Editing a minibinder against an Agaricomycetes protein

The target is the ribosomal protein/NADH dehydrogenase domain-containing protein from Agaricomycetes.

Target sequence: MSSFAKALSPAVREIRILCCQTGHASAGARQFITTHYPTLKQHNPDLPILIRQAKGTPARIFARFERGQEKHIEVEGLSASDVGSKLAQLLNFS

Starting binder: FLRNVWEFAEREFPNYPNLMLEIDMLRPGVLRLRVFWRGRLIGRFILEIDEKTGKILKAVRLPV

Structure prediction before any mutation:
Amino acid sequence: MSSFAKALSPAVREIRILCCQTGHASAGARQFITTHYPTLKQHNPDLPILIRQAKGTPARIFARFERGQEKHIEVEGLSASDVGSKLAQLLNFS
Amino acid sequence: FLRNVWEFAEREFPNYPNLMLEIDMLRPGVLRLRVFWRGRLIGRFILEIDEKTGKILKAVRLPV
Repeated sequence: MSSFAKALSPAVREIRILCCQTGHASAGARQFITTHYPTLKQHNPDLPILIRQAKGTPARIFARFERGQEKHIEVEGLSASDVGSKLAQLLNFS
Repeated sequence: FLRNVWEFAEREFPNYPNLMLEIDMLRPGVLRLRVFWRGRLIGRFILEIDEKTGKILKAVRLPV
């Protein structure tokens, strides 16, 4: 299981977490944010980790890397644990 | 804290349907909130939250 208690790779330049505030399909993403976002920001204070909430938006996480590279994952319908696992894979974090 | 921030934005902009919020934590207990409507930034706030309860303790509105 990945640990978000450490600073992320310096290659990661921005993370954006998109979710719906009320939809069931975003519940795992919302729970992941509630549980882990403060720790992520605490260990990466200069990394923009943006939460974007809009009614009806599918849950997705985007990561921007050095040299303008960007990747994303679809996390709609996933449990909070699965959201964390997919994010760790996206960030190449073990 | 997500619900509290969403409810705050709805209270501040009750006549705007379909808001989009962007939240960034500047430091423990301090959030920057940007509120968009139809892609336009209509509000900026600094929110102090209680880390244990997620309740908004203070809100400062900034010029957009």

All structures and outcomes here come from computational prediction, not from measurement.

1. Relative to the starting design, the first baseline, does the Leu21Pro, Glu22Lys, Asp24Ala variant bind more tightly or more loosely? Far more loosely, the prediction says. Originally, binder Leu21 makes a backbone hydrogen bond with target Gln53, while binder Glu22 and Asp24 form salt bridges with target Arg52 and Lys41. The variant cannot be placed reliably. Proline plausibly disrupts strand pairing, and lysine may repel the target's arginine.

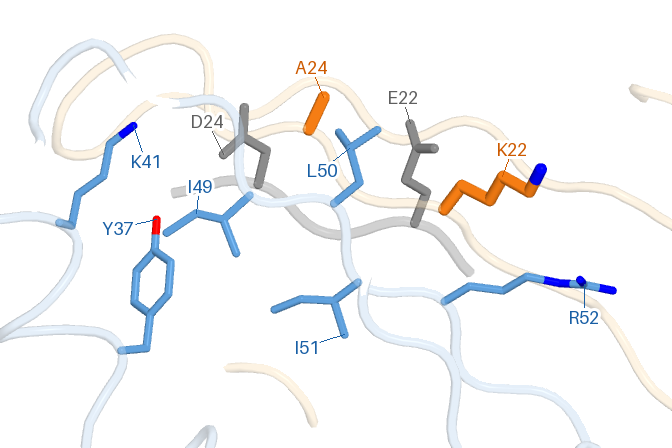
Glu22Lys and Asp24Ala, with old side chains gray, new ones orange and target residues, including Tyr37, Lys41 and Arg52, blue. Here and below, any dashes link polar atoms that lie close in one sampled model; the discussion ignores those that don't recur across predictions.

2. What happens to affinity when Asp24Val and Met25Glu are introduced? Predicted affinity holds about steady, so the baseline stays. Valine still rests against target Leu50 but gives up the polar links to target Tyr37 and Lys41. Glutamate loses target Pro38 yet keeps the backbone hydrogen bond to Tyr37. Its charge near Lys41 may offset the missing aspartate.

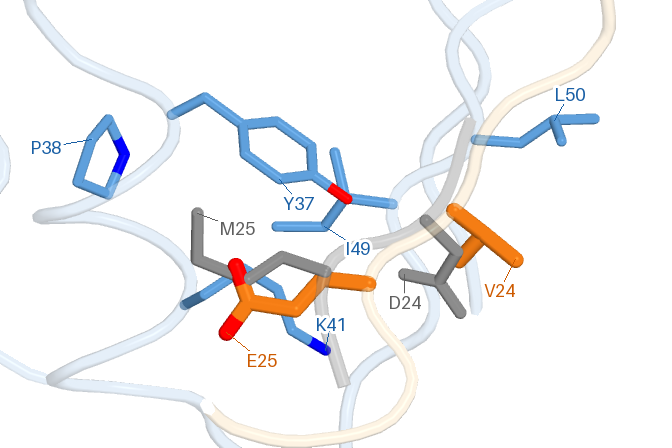
Asp24Val and Met25Glu beside target Tyr37, Pro38, Lys41 and Leu50.

3. Would the Val30Ile, Arg38Lys variant be preferred over the baseline? No; they are predicted to bind about equally. Neither position contacts the target consistently, before or after. Binder Asp24 loses its hydrogen bond to target Tyr37, suggesting that this bond is dispensable.

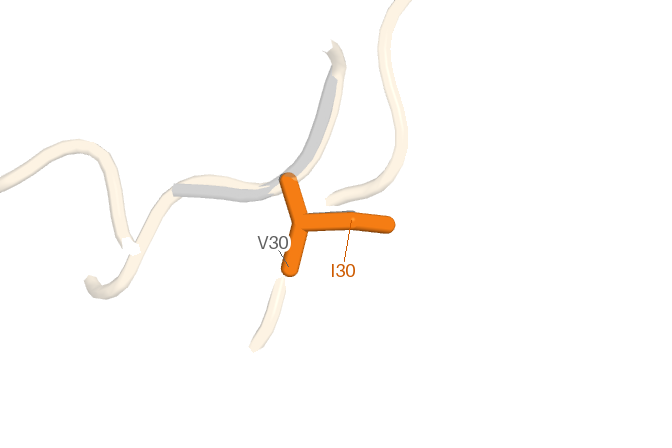
Val30Ile, with no target residue near enough to draw.

4. Is binding increased, decreased or unchanged by Met25Val and Arg32Tyr? Decreased, as modelled. The short, branched valine loses target Pro38, and its backbone hydrogen bond moves from target Tyr37 to Lys41. Tyrosine drops arginine's faint contact with target Leu50, and binder Phe1 leaves target Ile51 while gaining target Thr34. Poorer hydrophobic packing may be the cost.

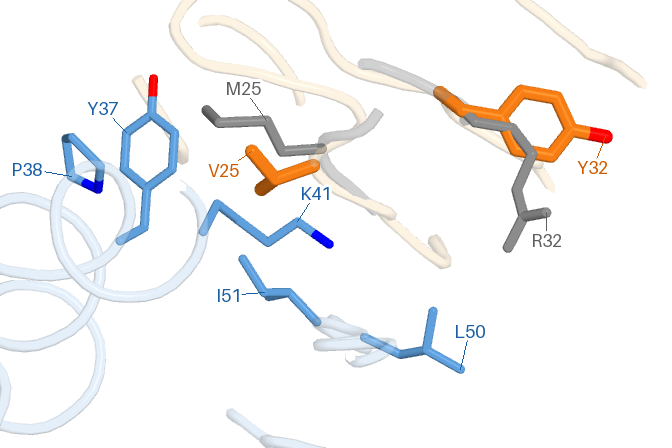
Met25Val and Arg32Tyr with target Tyr37, Pro38, Lys41 and Leu50.

5. How do Ile23His and Arg32Lys affect binding strength? Computed strength decreases. Histidine keeps the backbone pairing and packing with target Ile51 and adds a hydrogen bond to target Gln53, while lysine makes no lasting contact. However, binder Phe1 and Leu2 both lose Ile51, which may outweigh the new bond.

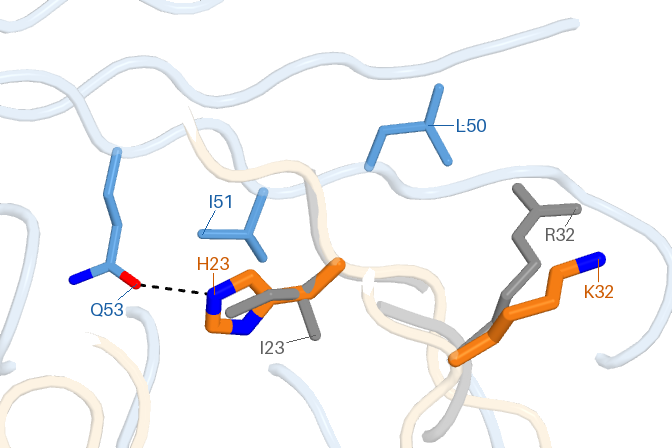
Ile23His and Arg32Lys near target Leu50, Ile51 and Gln53.

6. Is the Trp6Gln, Leu19Pro, Met25Gln variant a tighter or a looser binder than the baseline? Neither; predicted affinity roughly matches. Binder Gln6 keeps target Gln21 but loses Gln53, and proline, in a loop, only grazes the target, as leucine does. Binder Gln25 retains methionine's contacts except target Pro38. New packing between binder Asn18 and target Lys55 may compensate.

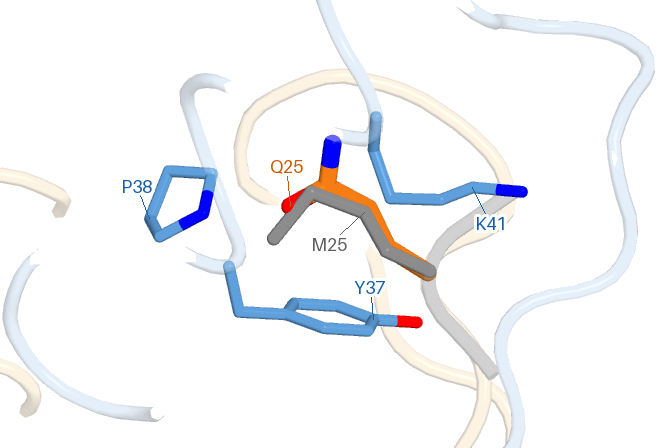
Met25Gln beside target Tyr37, Pro38 and Lys41.

7. What happens to affinity with Met20Glu and Met25Phe? It is predicted to fall. Glutamate trades packing against target Arg52 for a salt bridge. Phenylalanine gains a backbone hydrogen bond to target Lys41 but loses target Pro38, while binder Phe1 and Glu22 lose target Ile51 and Leu50, respectively. The polar gains apparently do not repay the lost packing.

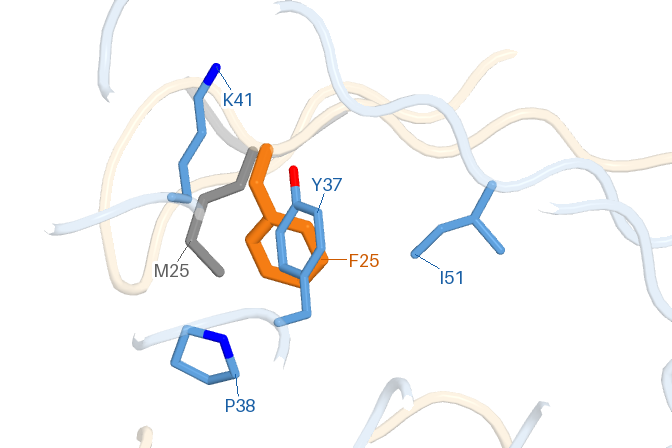
Met25Phe with target Tyr37, Pro38, Lys41 and Ile51.

8. Would the Phe1Tyr, Arg32Tyr variant be preferred for engaging the target? No, the baseline is expected to bind better. Binder Phe1 sits against target Ile33 and Ile51, whereas its replacement only brushes target Ile33, Tyr37 and Pro38. A hydroxyl may suit this greasy patch poorly, although Arg32Tyr, which again loses a light touch on target Leu50, could also contribute.

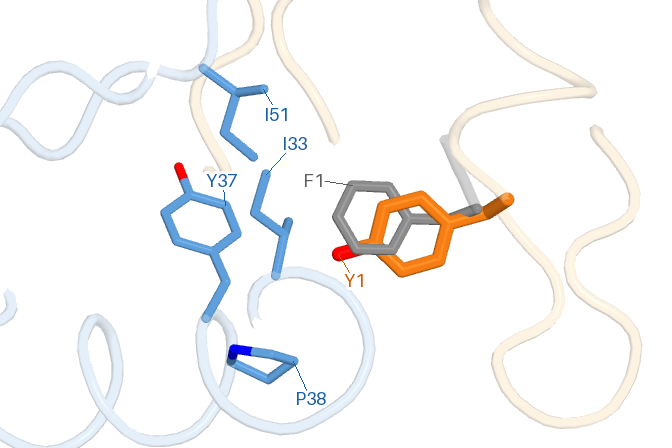
Phe1Tyr near target Ile33, Tyr37, Pro38 and Ile51.

9. Do Asn18Asp, Asp24Asn and Val30Ile leave binding increased, decreased or unchanged? Predicted binding is increased, and all three edits enter the baseline. Binder Asn24 replaces the salt bridge to target Lys41 with a hydrogen bond, keeping target Tyr37 and Leu50. The backbone of binder Met25 now bonds to Lys41 too. Binder Asp18 only grazes target Lys55, though their opposite charges may help, and binder Ile30 makes no consistent contact.

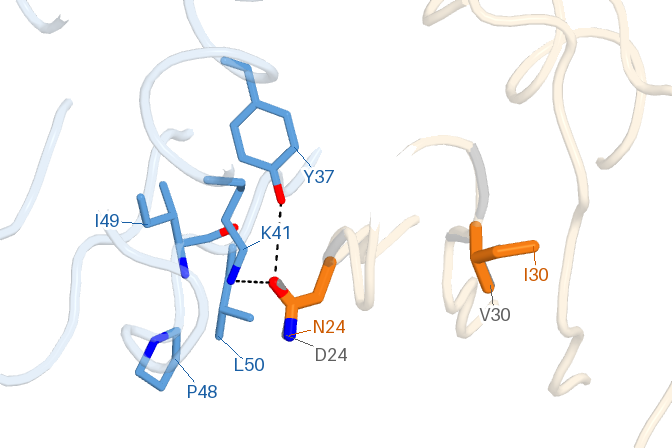
Asp24Asn and Val30Ile with target Tyr37, Lys41 and Leu50.

10. What is the impact of Glu22Asp and Met25Leu on binding strength? Modelled strength decreases. The binder adopts a different pose, with the shorter aspartate leaving target Arg52 for Lys41 and the backbone of target Ile49. Leucine keeps none of methionine's hold on target Tyr37, Pro38 and Lys41. Even chemically conservative edits can rearrange an interface.

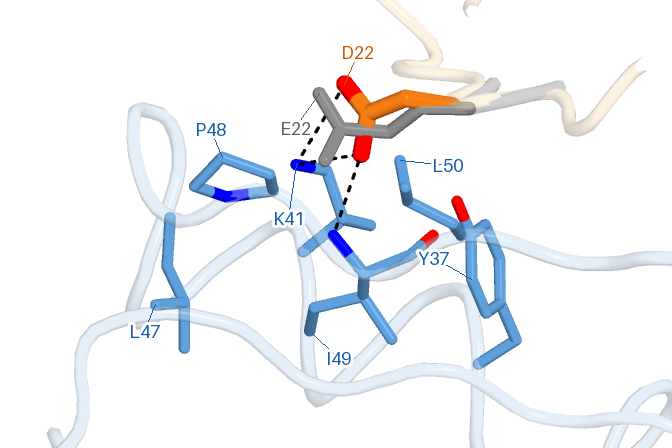
Glu22Asp near target Lys41, Ile49 and Leu50, with the old binder laid onto the new pose.

11. Relative to the baseline, does the Leu19Ser, Glu22Asp variant bind more tightly or more loosely? More loosely, by prediction. Serine, like leucine, only skims the target. Aspartate again swaps target Arg52 for Lys41, this time with binder Met25 present, suggesting that the Arg52 salt bridge needs glutamate's extra reach.

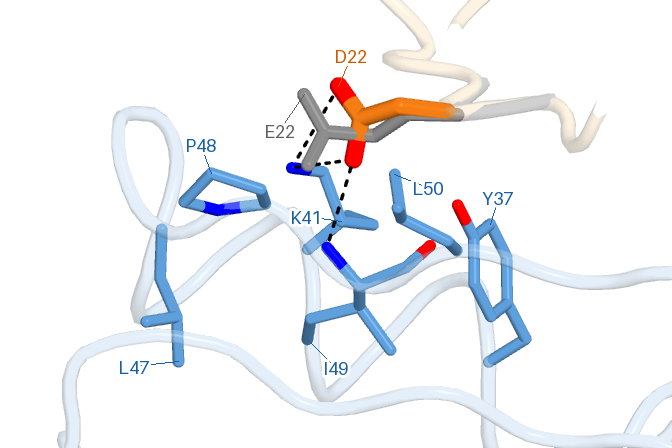
Glu22Asp with target Tyr37, Lys41 and Ile49, the old binder superimposed on the new pose.

12. What happens to affinity when Glu22Met and Ile23Tyr are introduced? Computed affinity hardly moves, and neither edit is kept. Methionine lies against target Arg52 without a salt bridge, and binder Asn24 loses its hydrogen bonds. In possible compensation, tyrosine keeps target Ile51 while adding packing and a hydrogen bond with target Gln53, and binder Asp18 forms a salt bridge with target Lys55.

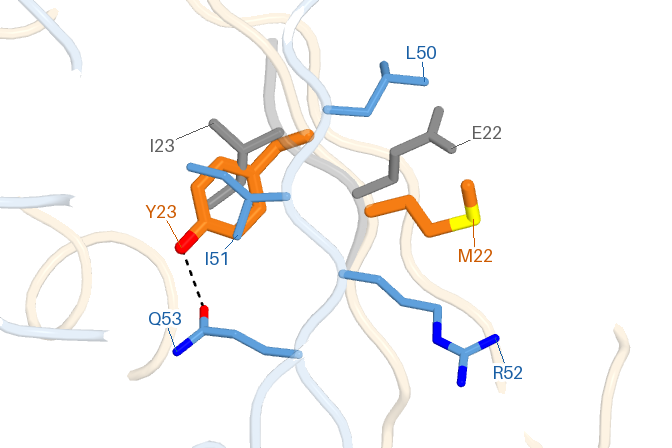
Glu22Met and Ile23Tyr beside target Leu50, Ile51, Arg52 and Gln53.

13. Would the Glu22Tyr, Met25Tyr variant be preferred over the baseline? No, the baseline is predicted to bind better. Binder Tyr22 keeps the packing on target Leu50 and Arg52 but cannot form the salt bridge. Binder Tyr25 loses target Pro38 and the backbone bond to target Lys41. Binder Asn24 again loses its hydrogen bonds, now with no evident compensation.

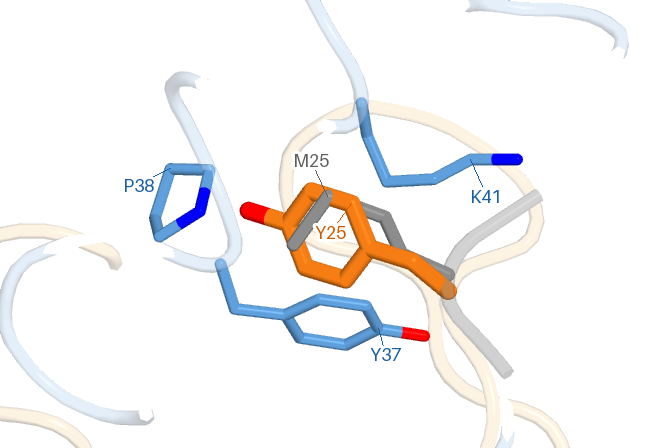
Met25Tyr beside target Tyr37, Pro38 and Lys41.

14. Is binding increased, decreased or unchanged by Trp6Gln and Asn24Glu? Increased, as computed, and both edits join the baseline. In the binder's helix, glutamine keeps target Gln21 and exchanges packing on target Gln53 for a hydrogen bond. Glutamate gives up the bond to target Tyr37 but restores a salt bridge with target Lys41. Either edit could be responsible.

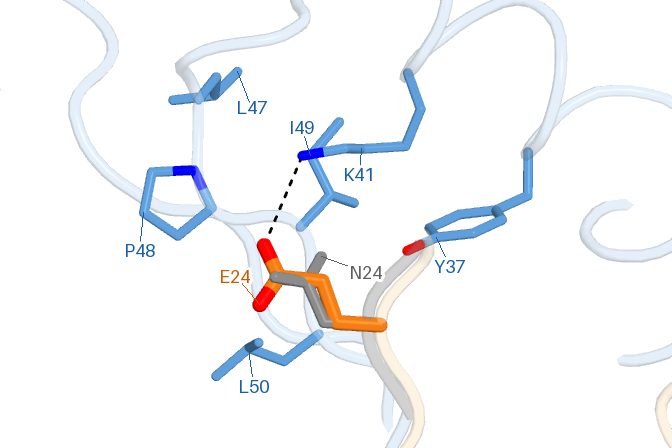
Asn24Glu near target Tyr37, Lys41 and Leu50.

15. How do Asn4Asp and Glu24His affect binding strength? Predicted strength increases, and both are carried forward. Histidine hydrogen-bonds to target Lys41 in place of the salt bridge and extends the packing from target Leu50 to Pro48 and Ile49. This broader fit is the likelier cause, since binder position 4 makes no lasting contact, but the edits are not tested separately.

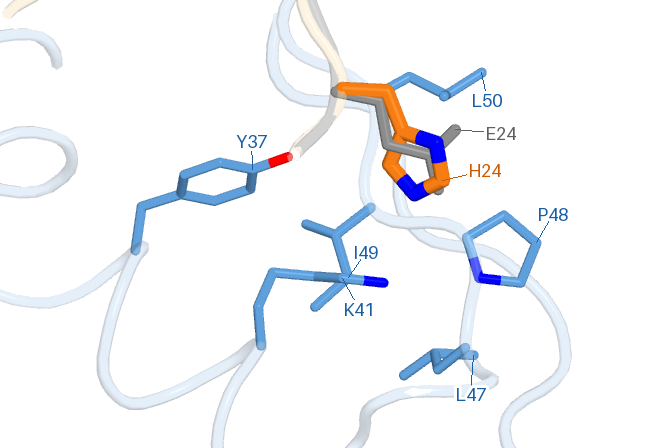
Glu24His with target Lys41, Pro48, Ile49 and Leu50.

16. Is the Gln6Trp, His24Val, Met25Val variant a tighter or a looser binder than the baseline? Much looser, as modelled. Tryptophan regains packing on target Gln53, but binder Val24 loses target Lys41 and Pro48 and scarcely reaches Ile49 and Leu50. Binder Val25 loses target Pro38 and shifts its backbone bonding from target Tyr37 to Lys41 and Ile49. The paired valines probably disturb how the strand sits.

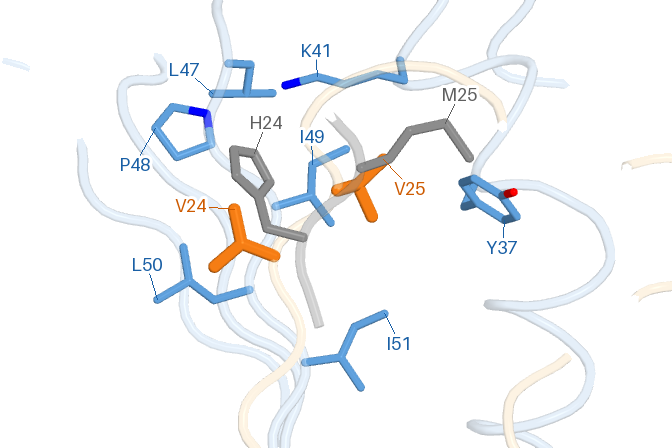
His24Val and Met25Val near target Tyr37, Lys41, Pro48, Ile49 and Leu50.

The best design comes from trial 15. It carries Asn4Asp, Trp6Gln, Asn18Asp, Asp24His and Val30Ile and is predicted to bind far better than the start.

Final binder: FLRDVQEFAEREFPNYPDLMLEIHMLRPGILRLRVFWRGRLIGRFILEIDEKTGKILKAVRLPV

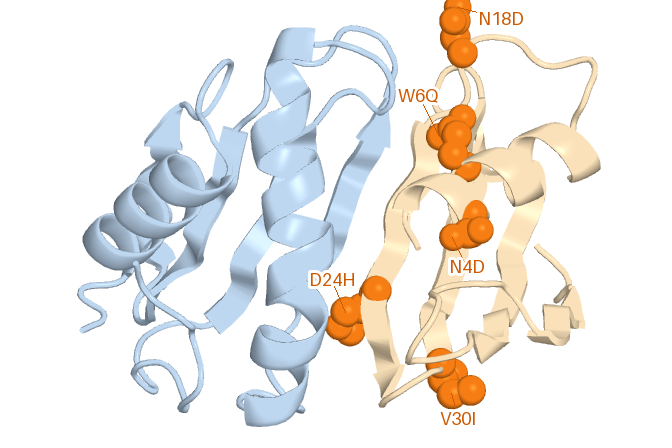
The final complex, with the target pale blue, the binder pale orange and side chains that differ from the start as orange spheres.

The predictions favor a binder strand whose Leu21 and Ile23 pair through their backbones with target Gln53 and Ile51, while hydrophobic binder Phe1 and Leu2 cover target Ile33 and Ile51. Along that strand, they favor glutamate at 22 to reach target Arg52, and a side chain at 24 that both bonds to target Lys41 and packs beside it, as histidine does. At 25 they favor flexible methionine, the only residue tried there that covers target Tyr37, Pro38 and Lys41 together. At the margins, binder Gln6 meets target Gln21, and binder Asp18 pairs with target Lys55.

Because the edits come in groups, the cautions are inferences. The predictions argue against proline in the pairing strand, tyrosine at binder position 1, aspartate, lysine or tyrosine at 22, histidine at 23, and valine, leucine or an aromatic ring at 25. They also suggest that a new polar contact is a poor trade when it pulls binder Phe1 off target Ile51.